Mutating a minibinder against a gammaproteobacterial sulfurtransferase

The target is a sulfurtransferase from Gammaproteobacteria.

Target sequence: MIIPASDLITAAKSNCDCLDHVQAKLFFDRNEDTIVIDVREPKEAESSKLKESVNIPRGLLEMKIMDICDKHDAPILVHCKTGGRASLSANTLQIMGYSNVHVIVADYDDLKMTFG

Starting binder sequence: GNNGGAEVDQAQDDQFILQMFQIAYEFRKRIFEELEASPDPGDKNSPAYKEYKRKMDEFDKVFDEYLREAKKARTASAFEKIISELAAFAASL

This is the structural model for those sequences.
Amino acid sequence: MIIPASDLITAAKSNCDCLDHVQAKLFFDRNEDTIVIDVREPKEAESSKLKESVNIPRGLLEMKIMDICDKHDAPILVHCKTGGRASLSANTLQIMGYSNVHVIVADYDDLKMTFG
Amino acid sequence: GNNGGAEVDQAQDDQFILQMFQIAYEFRKRIFEELEASPDPGDKNSPAYKEYKRKMDEFDKVFDEYLREAKKARTASAFEKIISELAAFAASL
Repeated sequence: MIIPASDLITAAKSNCDCLDHVQAKLFFDRNEDTIVIDVREPKEAESSKLKESVNIPRGLLEMKIMDICDKHDAPILVHCKTGGRASLSANTLQIMGYSNVHVIVADYDDLKMTFG
Repeated sequence: GNNGGAEVDQAQDDQFILQMFQIAYEFRKRIFEELEASPDPGDKNSPAYKEYKRKMDEFDKVFDEYLREAKKARTASAFEKIISELAAFAASL
């Protein structure tokens, strides 16, 4: 039996604090030094990205995150196009020891329109 | 207003700030949809694209000012005034 991607994503979301695009903007506004990580592929980020975000494609996240954030309790928001890749990424960051990771579950276009 | 004279707690403050972010979302979505309805929405030199950018830049500047004022507000009445003015400004663009 092969586990469907949707089941993995559902499980990942249950282990994370999930925010919609407006809640994510409030969190960013309320928490100094929030790190926003865009785990989409580089071409997605080249076409449009949040000005607040750093693009670290999901496949490189574990190798690059320490360059961006070396504090285990730093507030981190993770987003992708719809939330699936971000949920899986957040679980990996939690496994690595990051204790303050939140997933943005929203369509990127709505997220961009909220963030500006 | 409703209970506009009494000081708001953190949950009420968060509720008002969420409304402001919702206004920003709805405004930016509207002007983007207006651009997409124009004859050549991909042309960044078109009058429609230039107007879209002008509205976006002006809204962002004014929104930042209202957000700073909202962070100083203590009462529901003060928040409601800010939200009403922000919504009216967005509608004017």

Every structure and outcome here is computed, so the verdicts reflect predicted interface quality and not measured affinity.

The first mutant carries p.Phe32His in the binder's first helix, where Phe32 rests against target Met113. The predicted effect is negative, and the starting design remains the current lead. The mutant cannot be placed reliably on the target. Histidine is smaller and more polar, and in this sequence it may be a poorer partner for methionine.

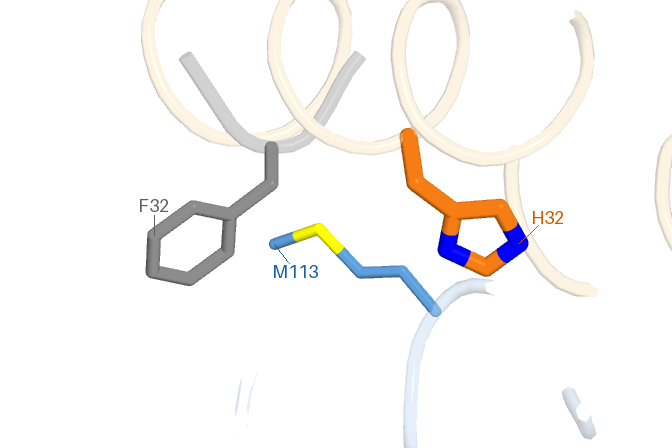
p.Phe32His overlaid on the earlier pose near Met113, with the old side chain gray, the new one orange and target residues blue. The close-ups each come from a single predicted structure, whose polar contacts are dashed; a bond that most other predictions lack is treated as absent in the text.

In the same helix, p.Arg28Pro replaces an arginine that hydrogen-bonds to the backbone of target Met113 and Thr114 and lies against Met113 and Gly116. The mutation is predicted to be severely damaging and is dropped. No dependable bound structure emerges. Proline cannot supply those hydrogen bonds, and it probably distorts the helix as well.

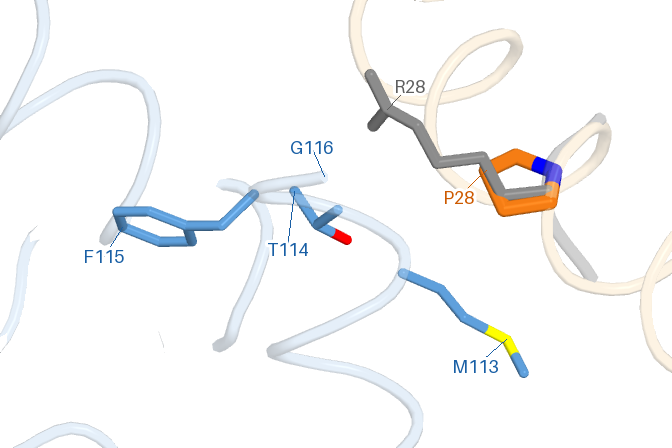
p.Arg28Pro laid onto the earlier pose, with target Met113, Thr114, Phe115 and Gly116.

The mutation p.Gln10Glu alters a first-helix residue that only grazes target Arg30. Predicted affinity is higher, and this mutant becomes the current lead. Glu10 makes no persistent contact with the target, so direct contacts do not explain the gain. Extra negative charge near Arg30 may help from a distance.

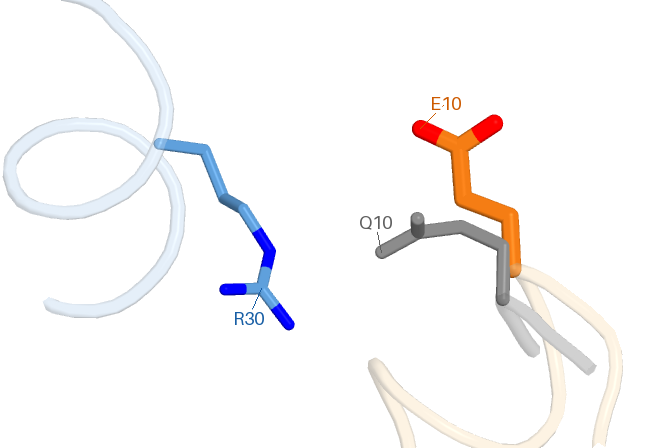
p.Gln10Glu beside target Arg30.

The next mutant combines p.Asp14Trp and p.Arg28Ser. Binder Asp14, also in the first helix, touches target Leu26 and forms a salt bridge with Arg30, while binder Arg28 holds the backbone of target Met113 and Thr114. The pair ranks far lower and is discarded. Its placement on the target is uncertain. Tryptophan has no charge and serine little reach, so either could be responsible.

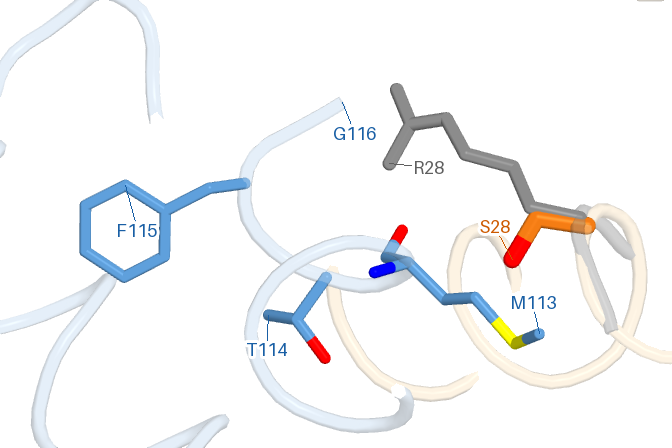
p.Arg28Ser overlaid on the earlier pose, with target Met113, Thr114, Phe115 and Gly116.

Binder Ile17 sits against target Leu26, and p.Ile17Leu exchanges it for its isomer. The result is a predicted gain, and Leu17 joins Glu10 in the current lead. The partner is still Leu26. Leucine branches farther from the backbone, which generally suits a helix and may give a better hydrophobic fit here.

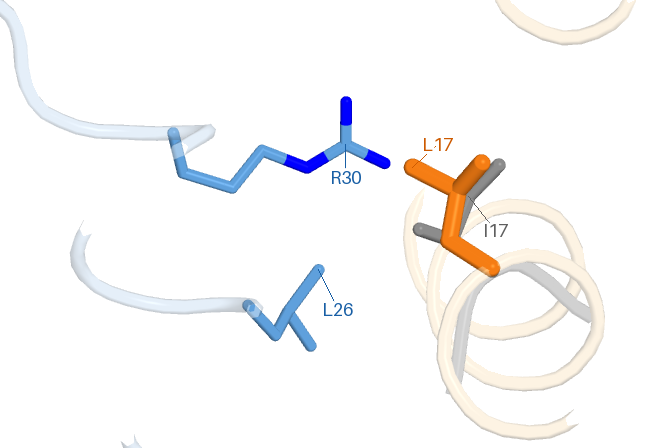
p.Ile17Leu with target Leu26 and Arg30.

Next, p.Leu17Val and p.Arg28Glu change the binder's contact with target Leu26 and its hydrogen-bond donor to the Met113 and Thr114 backbone. Predicted affinity is much lower, so neither is kept. The bound arrangement is unresolved. Glutamate would likely repel the backbone carbonyl oxygens, and valine may fall short of Leu26, but the two effects cannot be separated.

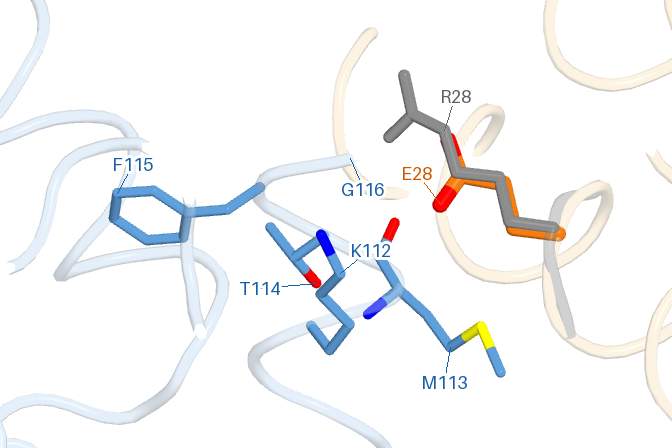
p.Arg28Glu laid onto the earlier pose, with target Lys112 through Gly116.

The mutation p.Leu18Pro falls on a binder leucine that contacts target Val22 and Leu26. A large predicted loss follows, and Leu18 stays. There is no trustworthy model of this complex. Proline lacks the amide hydrogen that a helix needs, so it probably disturbs the binding helix while also shrinking a hydrophobic contact.

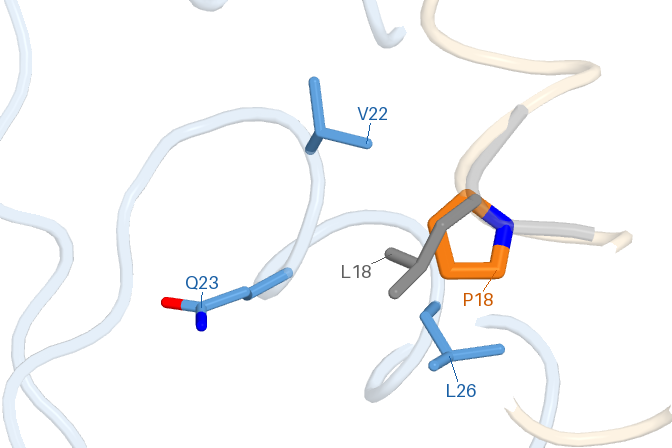
p.Leu18Pro overlaid on the earlier pose, with target Val22, Gln23 and Leu26.

Binder Asp13 forms a salt bridge with target Arg30, and p.Asp13Glu lengthens it by a methylene group. This is predicted to be advantageous and is carried into the current lead. Glu13 keeps the salt bridge and also lies against the arginine. That contact may contribute, but so may the removal of aspartate, which is relatively unfavorable within a helix.

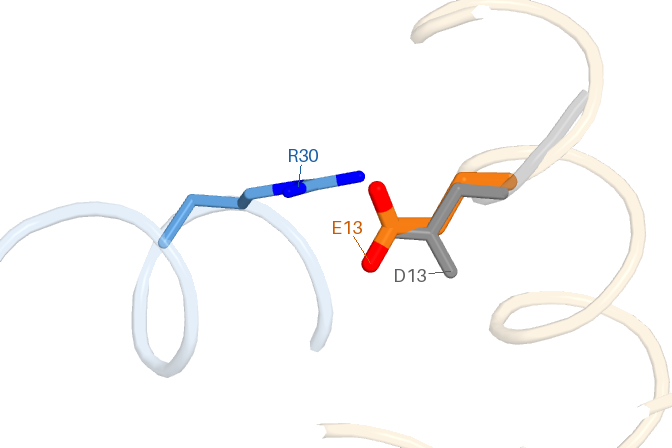
p.Asp13Glu beside target Arg30.

With p.Phe16Tyr, a hydroxyl is added to a first-helix ring that has no lasting contact with the target. The mutation is predicted to be tolerated, without benefit, and the current lead is unchanged. Tyr16 also stays clear of the target, which probably explains the lack of effect.

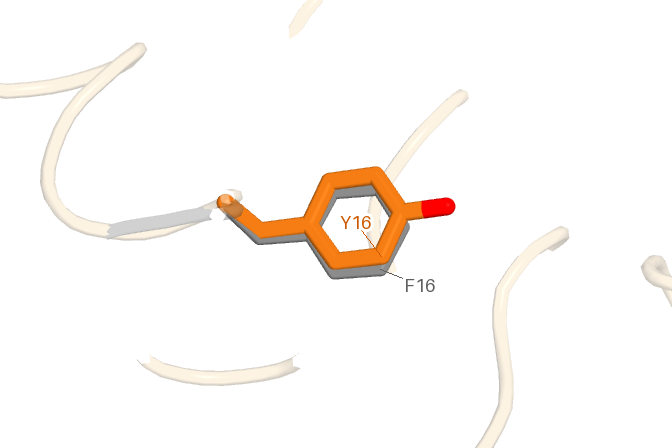
p.Phe16Tyr, with no target residue close enough to be drawn.

The mutation p.Glu13Ser replaces the binder glutamate that lies along target Arg30 and pairs with its charge. The mutant ranks about level with the current lead, which retains Glu13. Ser13 hydrogen-bonds to Arg30. Since a short, neutral residue serves about as well, neither length nor a salt bridge seems necessary here.

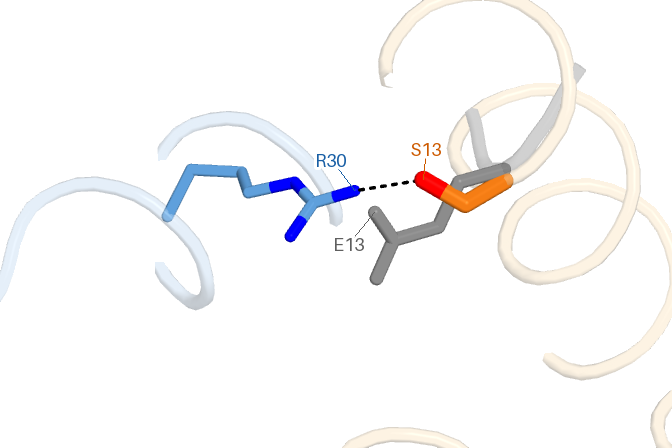
p.Glu13Ser beside target Arg30.

In p.Asp14Tyr, an aromatic ring takes the place of the binder aspartate that meets target Leu26 and bridges to Arg30. The predicted effect is strongly negative, and Asp14 is retained. No reliable binding mode is found. Loss of the negative charge is a likely cause, and the ring may also crowd the site.

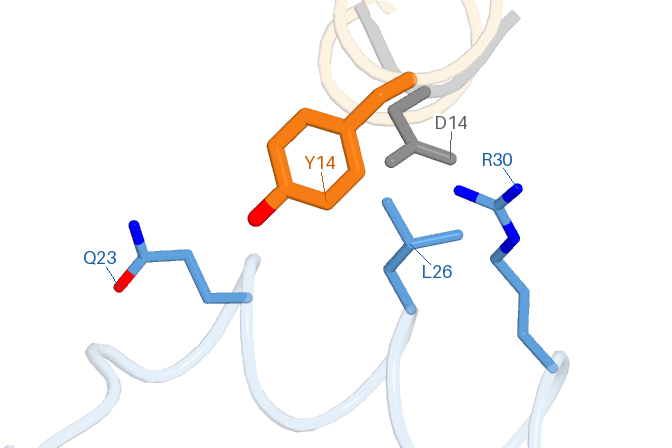
p.Asp14Tyr with target Gln23, Leu26 and Arg30.

Binder Phe21, midway along the first helix, lies across target Lys25, Leu26 and Asp29. The mutant with p.Phe21Val ranks much lower and is set aside. Val21 touches Val22 and Lys25 but no longer reaches Leu26 or Asp29. A small branched side chain apparently cannot cover this stretch of target helix as a ring does.

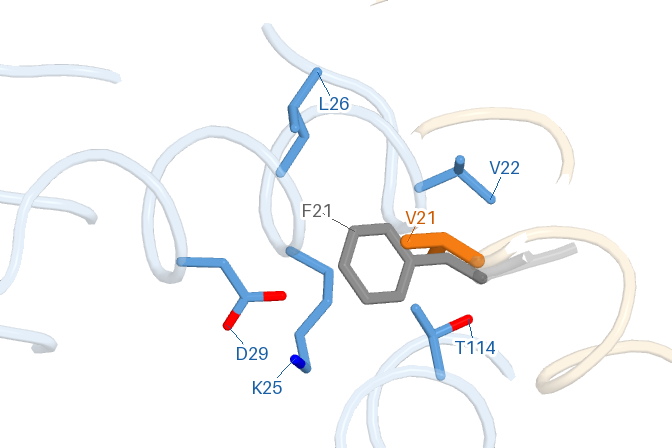
p.Phe21Val with target Val22, Lys25, Leu26, Asp29 and Thr114.

The following mutant pairs p.Glu13Asn with p.Leu18Ile, changing a binder salt bridge to target Arg30 and a hydrophobic contact with Val22 and Leu26. Together they are predicted to be tolerated, but bring no gain and are not adopted. Ile18 keeps both partners, while Asn13 has no stable hold on the target. Unless opposing effects cancel, the Arg30 contact from position 13 is dispensable and either isomer fits position 18.

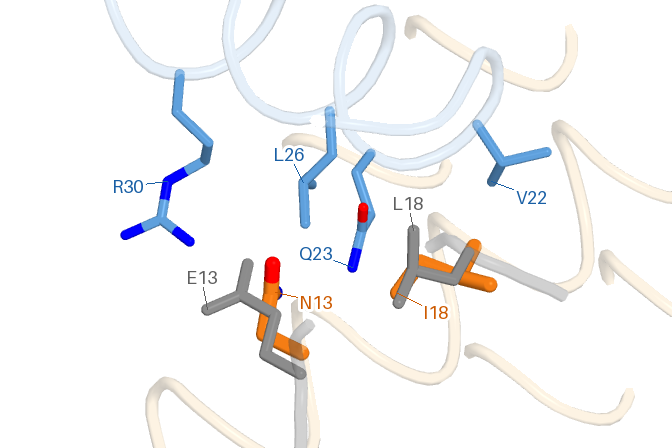
p.Leu18Ile and p.Glu13Asn with target Val22, Gln23, Leu26 and Arg30.

The mutation p.Tyr25Phe removes the hydroxyl from a binder tyrosine that nestles among target His21, Asp110, Met113 and Thr114 and hydrogen-bonds to Asp110. Predicted affinity is lower, so Tyr25 stays. Phe25 has the same neighbors, and binder Phe21 picks up a contact with target Val22, but the hydrogen bond is gone. This points to the hydroxyl itself as a useful partner for Asp110.

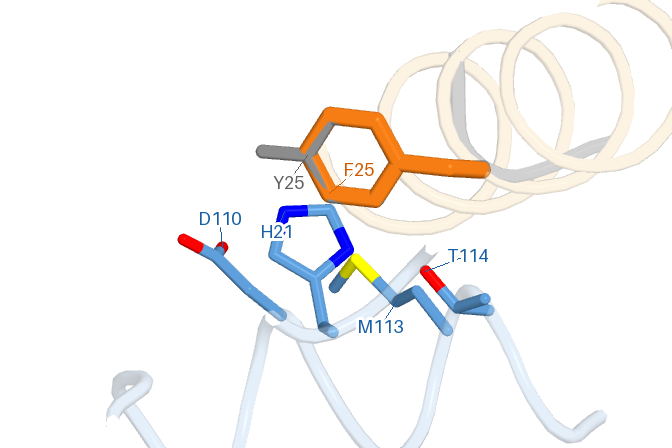
p.Tyr25Phe with target His21, Asp110, Met113 and Thr114.

With p.Asp14Met, a flexible, neutral side chain replaces the binder aspartate that touches target Leu26 and pairs with Arg30. The mutation is predicted to be highly damaging and is not kept. Met14 contacts both residues without a salt bridge, and binder Glu10 now forms one with Arg30. That does not compensate, suggesting that the negative charge matters specifically at position 14.

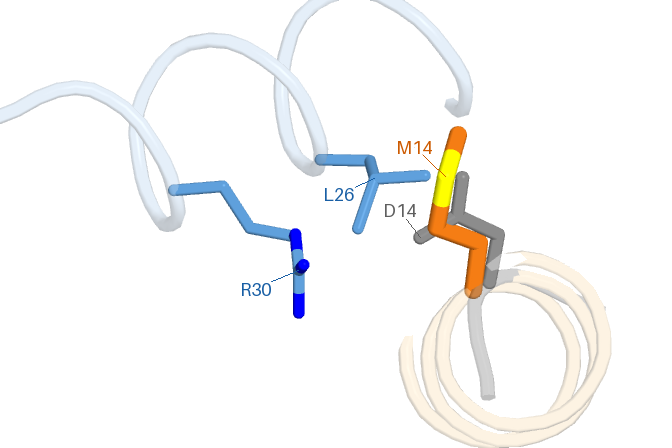
p.Asp14Met with target Leu26 and Arg30.

The next mutant carries p.Phe21Tyr and p.Phe32His. Binder Phe21 covers target Lys25, Leu26 and Asp29, and binder Phe32 leans on Met113. The predicted effect is positive, and both mutations enter the current lead. Tyr21 contacts Val22, Lys25 and Leu26 and hydrogen-bonds to Asp29, while His32 stays against Met113. The new hydrogen bond is a plausible source of the gain, since His32 alone ranks lower in the starting design. However, the background has changed and Tyr21 is not tested alone, so the gain belongs to the pair.

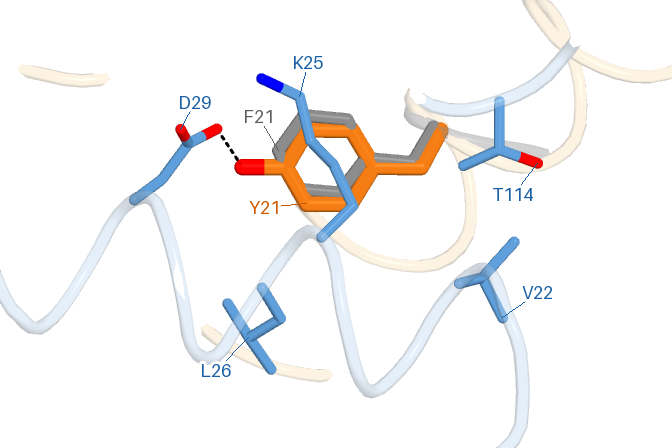
p.Phe21Tyr with target Val22, Lys25, Leu26, Asp29 and Thr114.

In the binder's second helix, p.Lys50Leu replaces a lysine that does not consistently touch the target. Predicted affinity is essentially unchanged, and Lys50 is kept. Leu50 likewise makes no regular contact, so the lost charge is probably too remote to matter.

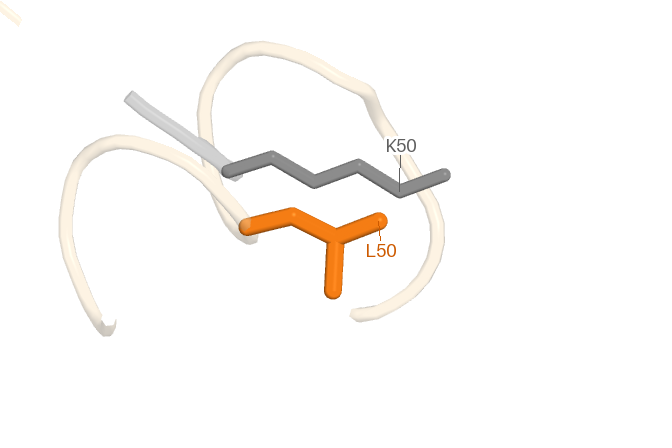
p.Lys50Leu, with no target residue near enough to be shown.

The mutation p.Arg28Val puts a short hydrophobic residue in place of the binder arginine that bonds to the backbone of target Met113 and Thr114 and contacts Gly116. The predicted loss is large, and Arg28 remains. The mutant has no well-defined position on the target. Like proline, serine and glutamate, valine lacks a long, positively charged hydrogen-bond donor, which is probably what this site needs.

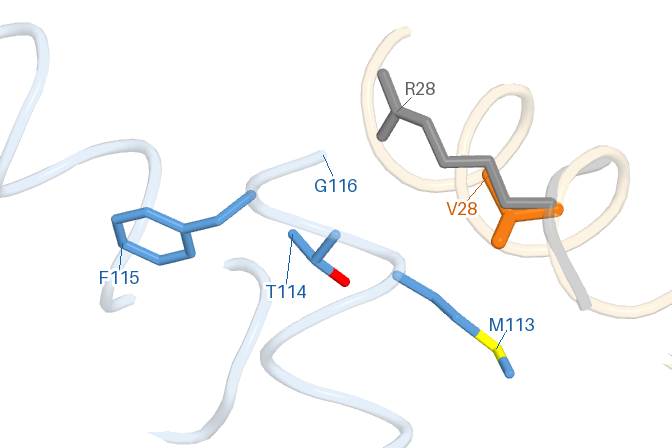
p.Arg28Val laid onto the earlier pose, with target Met113, Thr114, Phe115 and Gly116.

The mutation p.Glu69Arg reverses the charge of a second-helix binder residue with no sustained target contact. The predicted effect is neutral, and the current lead stands. Arg69 does not engage the target either, consistent with a position outside the interface.

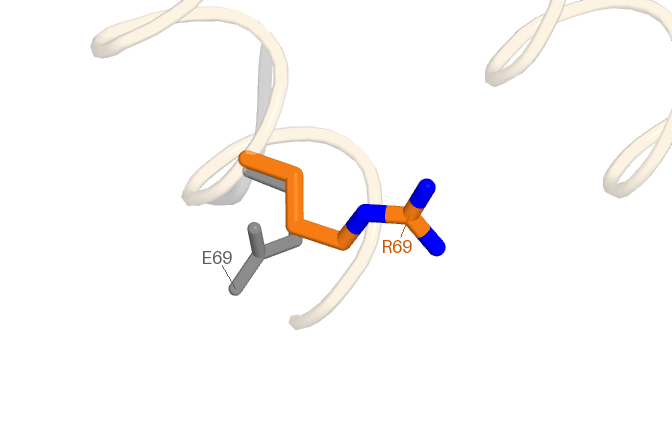
p.Glu69Arg, with no target residue within drawing range.

The best design overall carries p.Gln10Glu, p.Asp13Glu, p.Ile17Leu, p.Phe21Tyr and p.Phe32His. It ranks far higher than the starting design, and its interface is predicted with confidence.

Final binder sequence: GNNGGAEVDEAQEDQFLLQMYQIAYEFRKRIHEELEASPDPGDKNSPAYKEYKRKMDEFDKVFDEYLREAKKARTASAFEKIISELAAFAASL

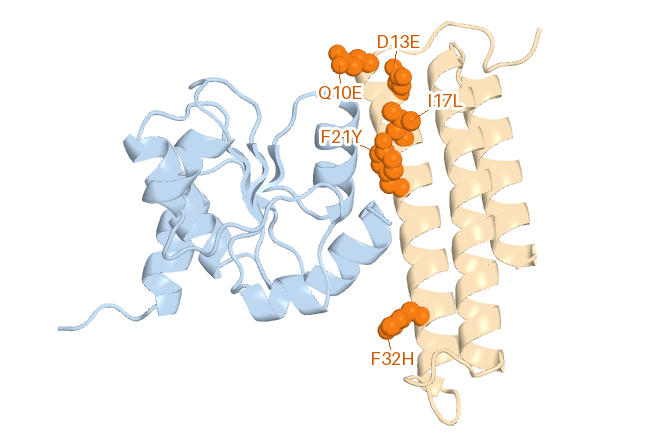
The whole final complex, with the target pale blue, the binder pale orange and side chains that differ from the start as orange spheres.

Against this target, the predictions favor a binder helix that spans the target's helical surface from His21 to Arg30 and its C-terminal stretch from Asp110 to Gly116. The strongest preferences are for binder Asp14, paired with target Arg30, and binder Arg28, hydrogen-bonded to the backbone of target Met113 and Thr114. Between them, the predictions favor leucine at binder position 17 and leucine or isoleucine at 18, covering target Leu26 and Val22. Position 21 needs a large side chain such as an aromatic ring, and tyrosine there can bond to target Asp29. Tyrosine at 25 adds a hydroxyl for target Asp110.

The edges are less clear-cut. Glutamate is favored at binder position 10, position 13 accepts glutamate or a small neutral polar residue, and histidine at 32, against target Met113, is supported only in combination with Tyr21. The mutations tried at 16, 50 and 69 make little predicted difference. The predictions argue against proline in the binding helix, a neutral replacement for Asp14, a small residue at 21, loss of the Tyr25 hydroxyl and every replacement tried for Arg28.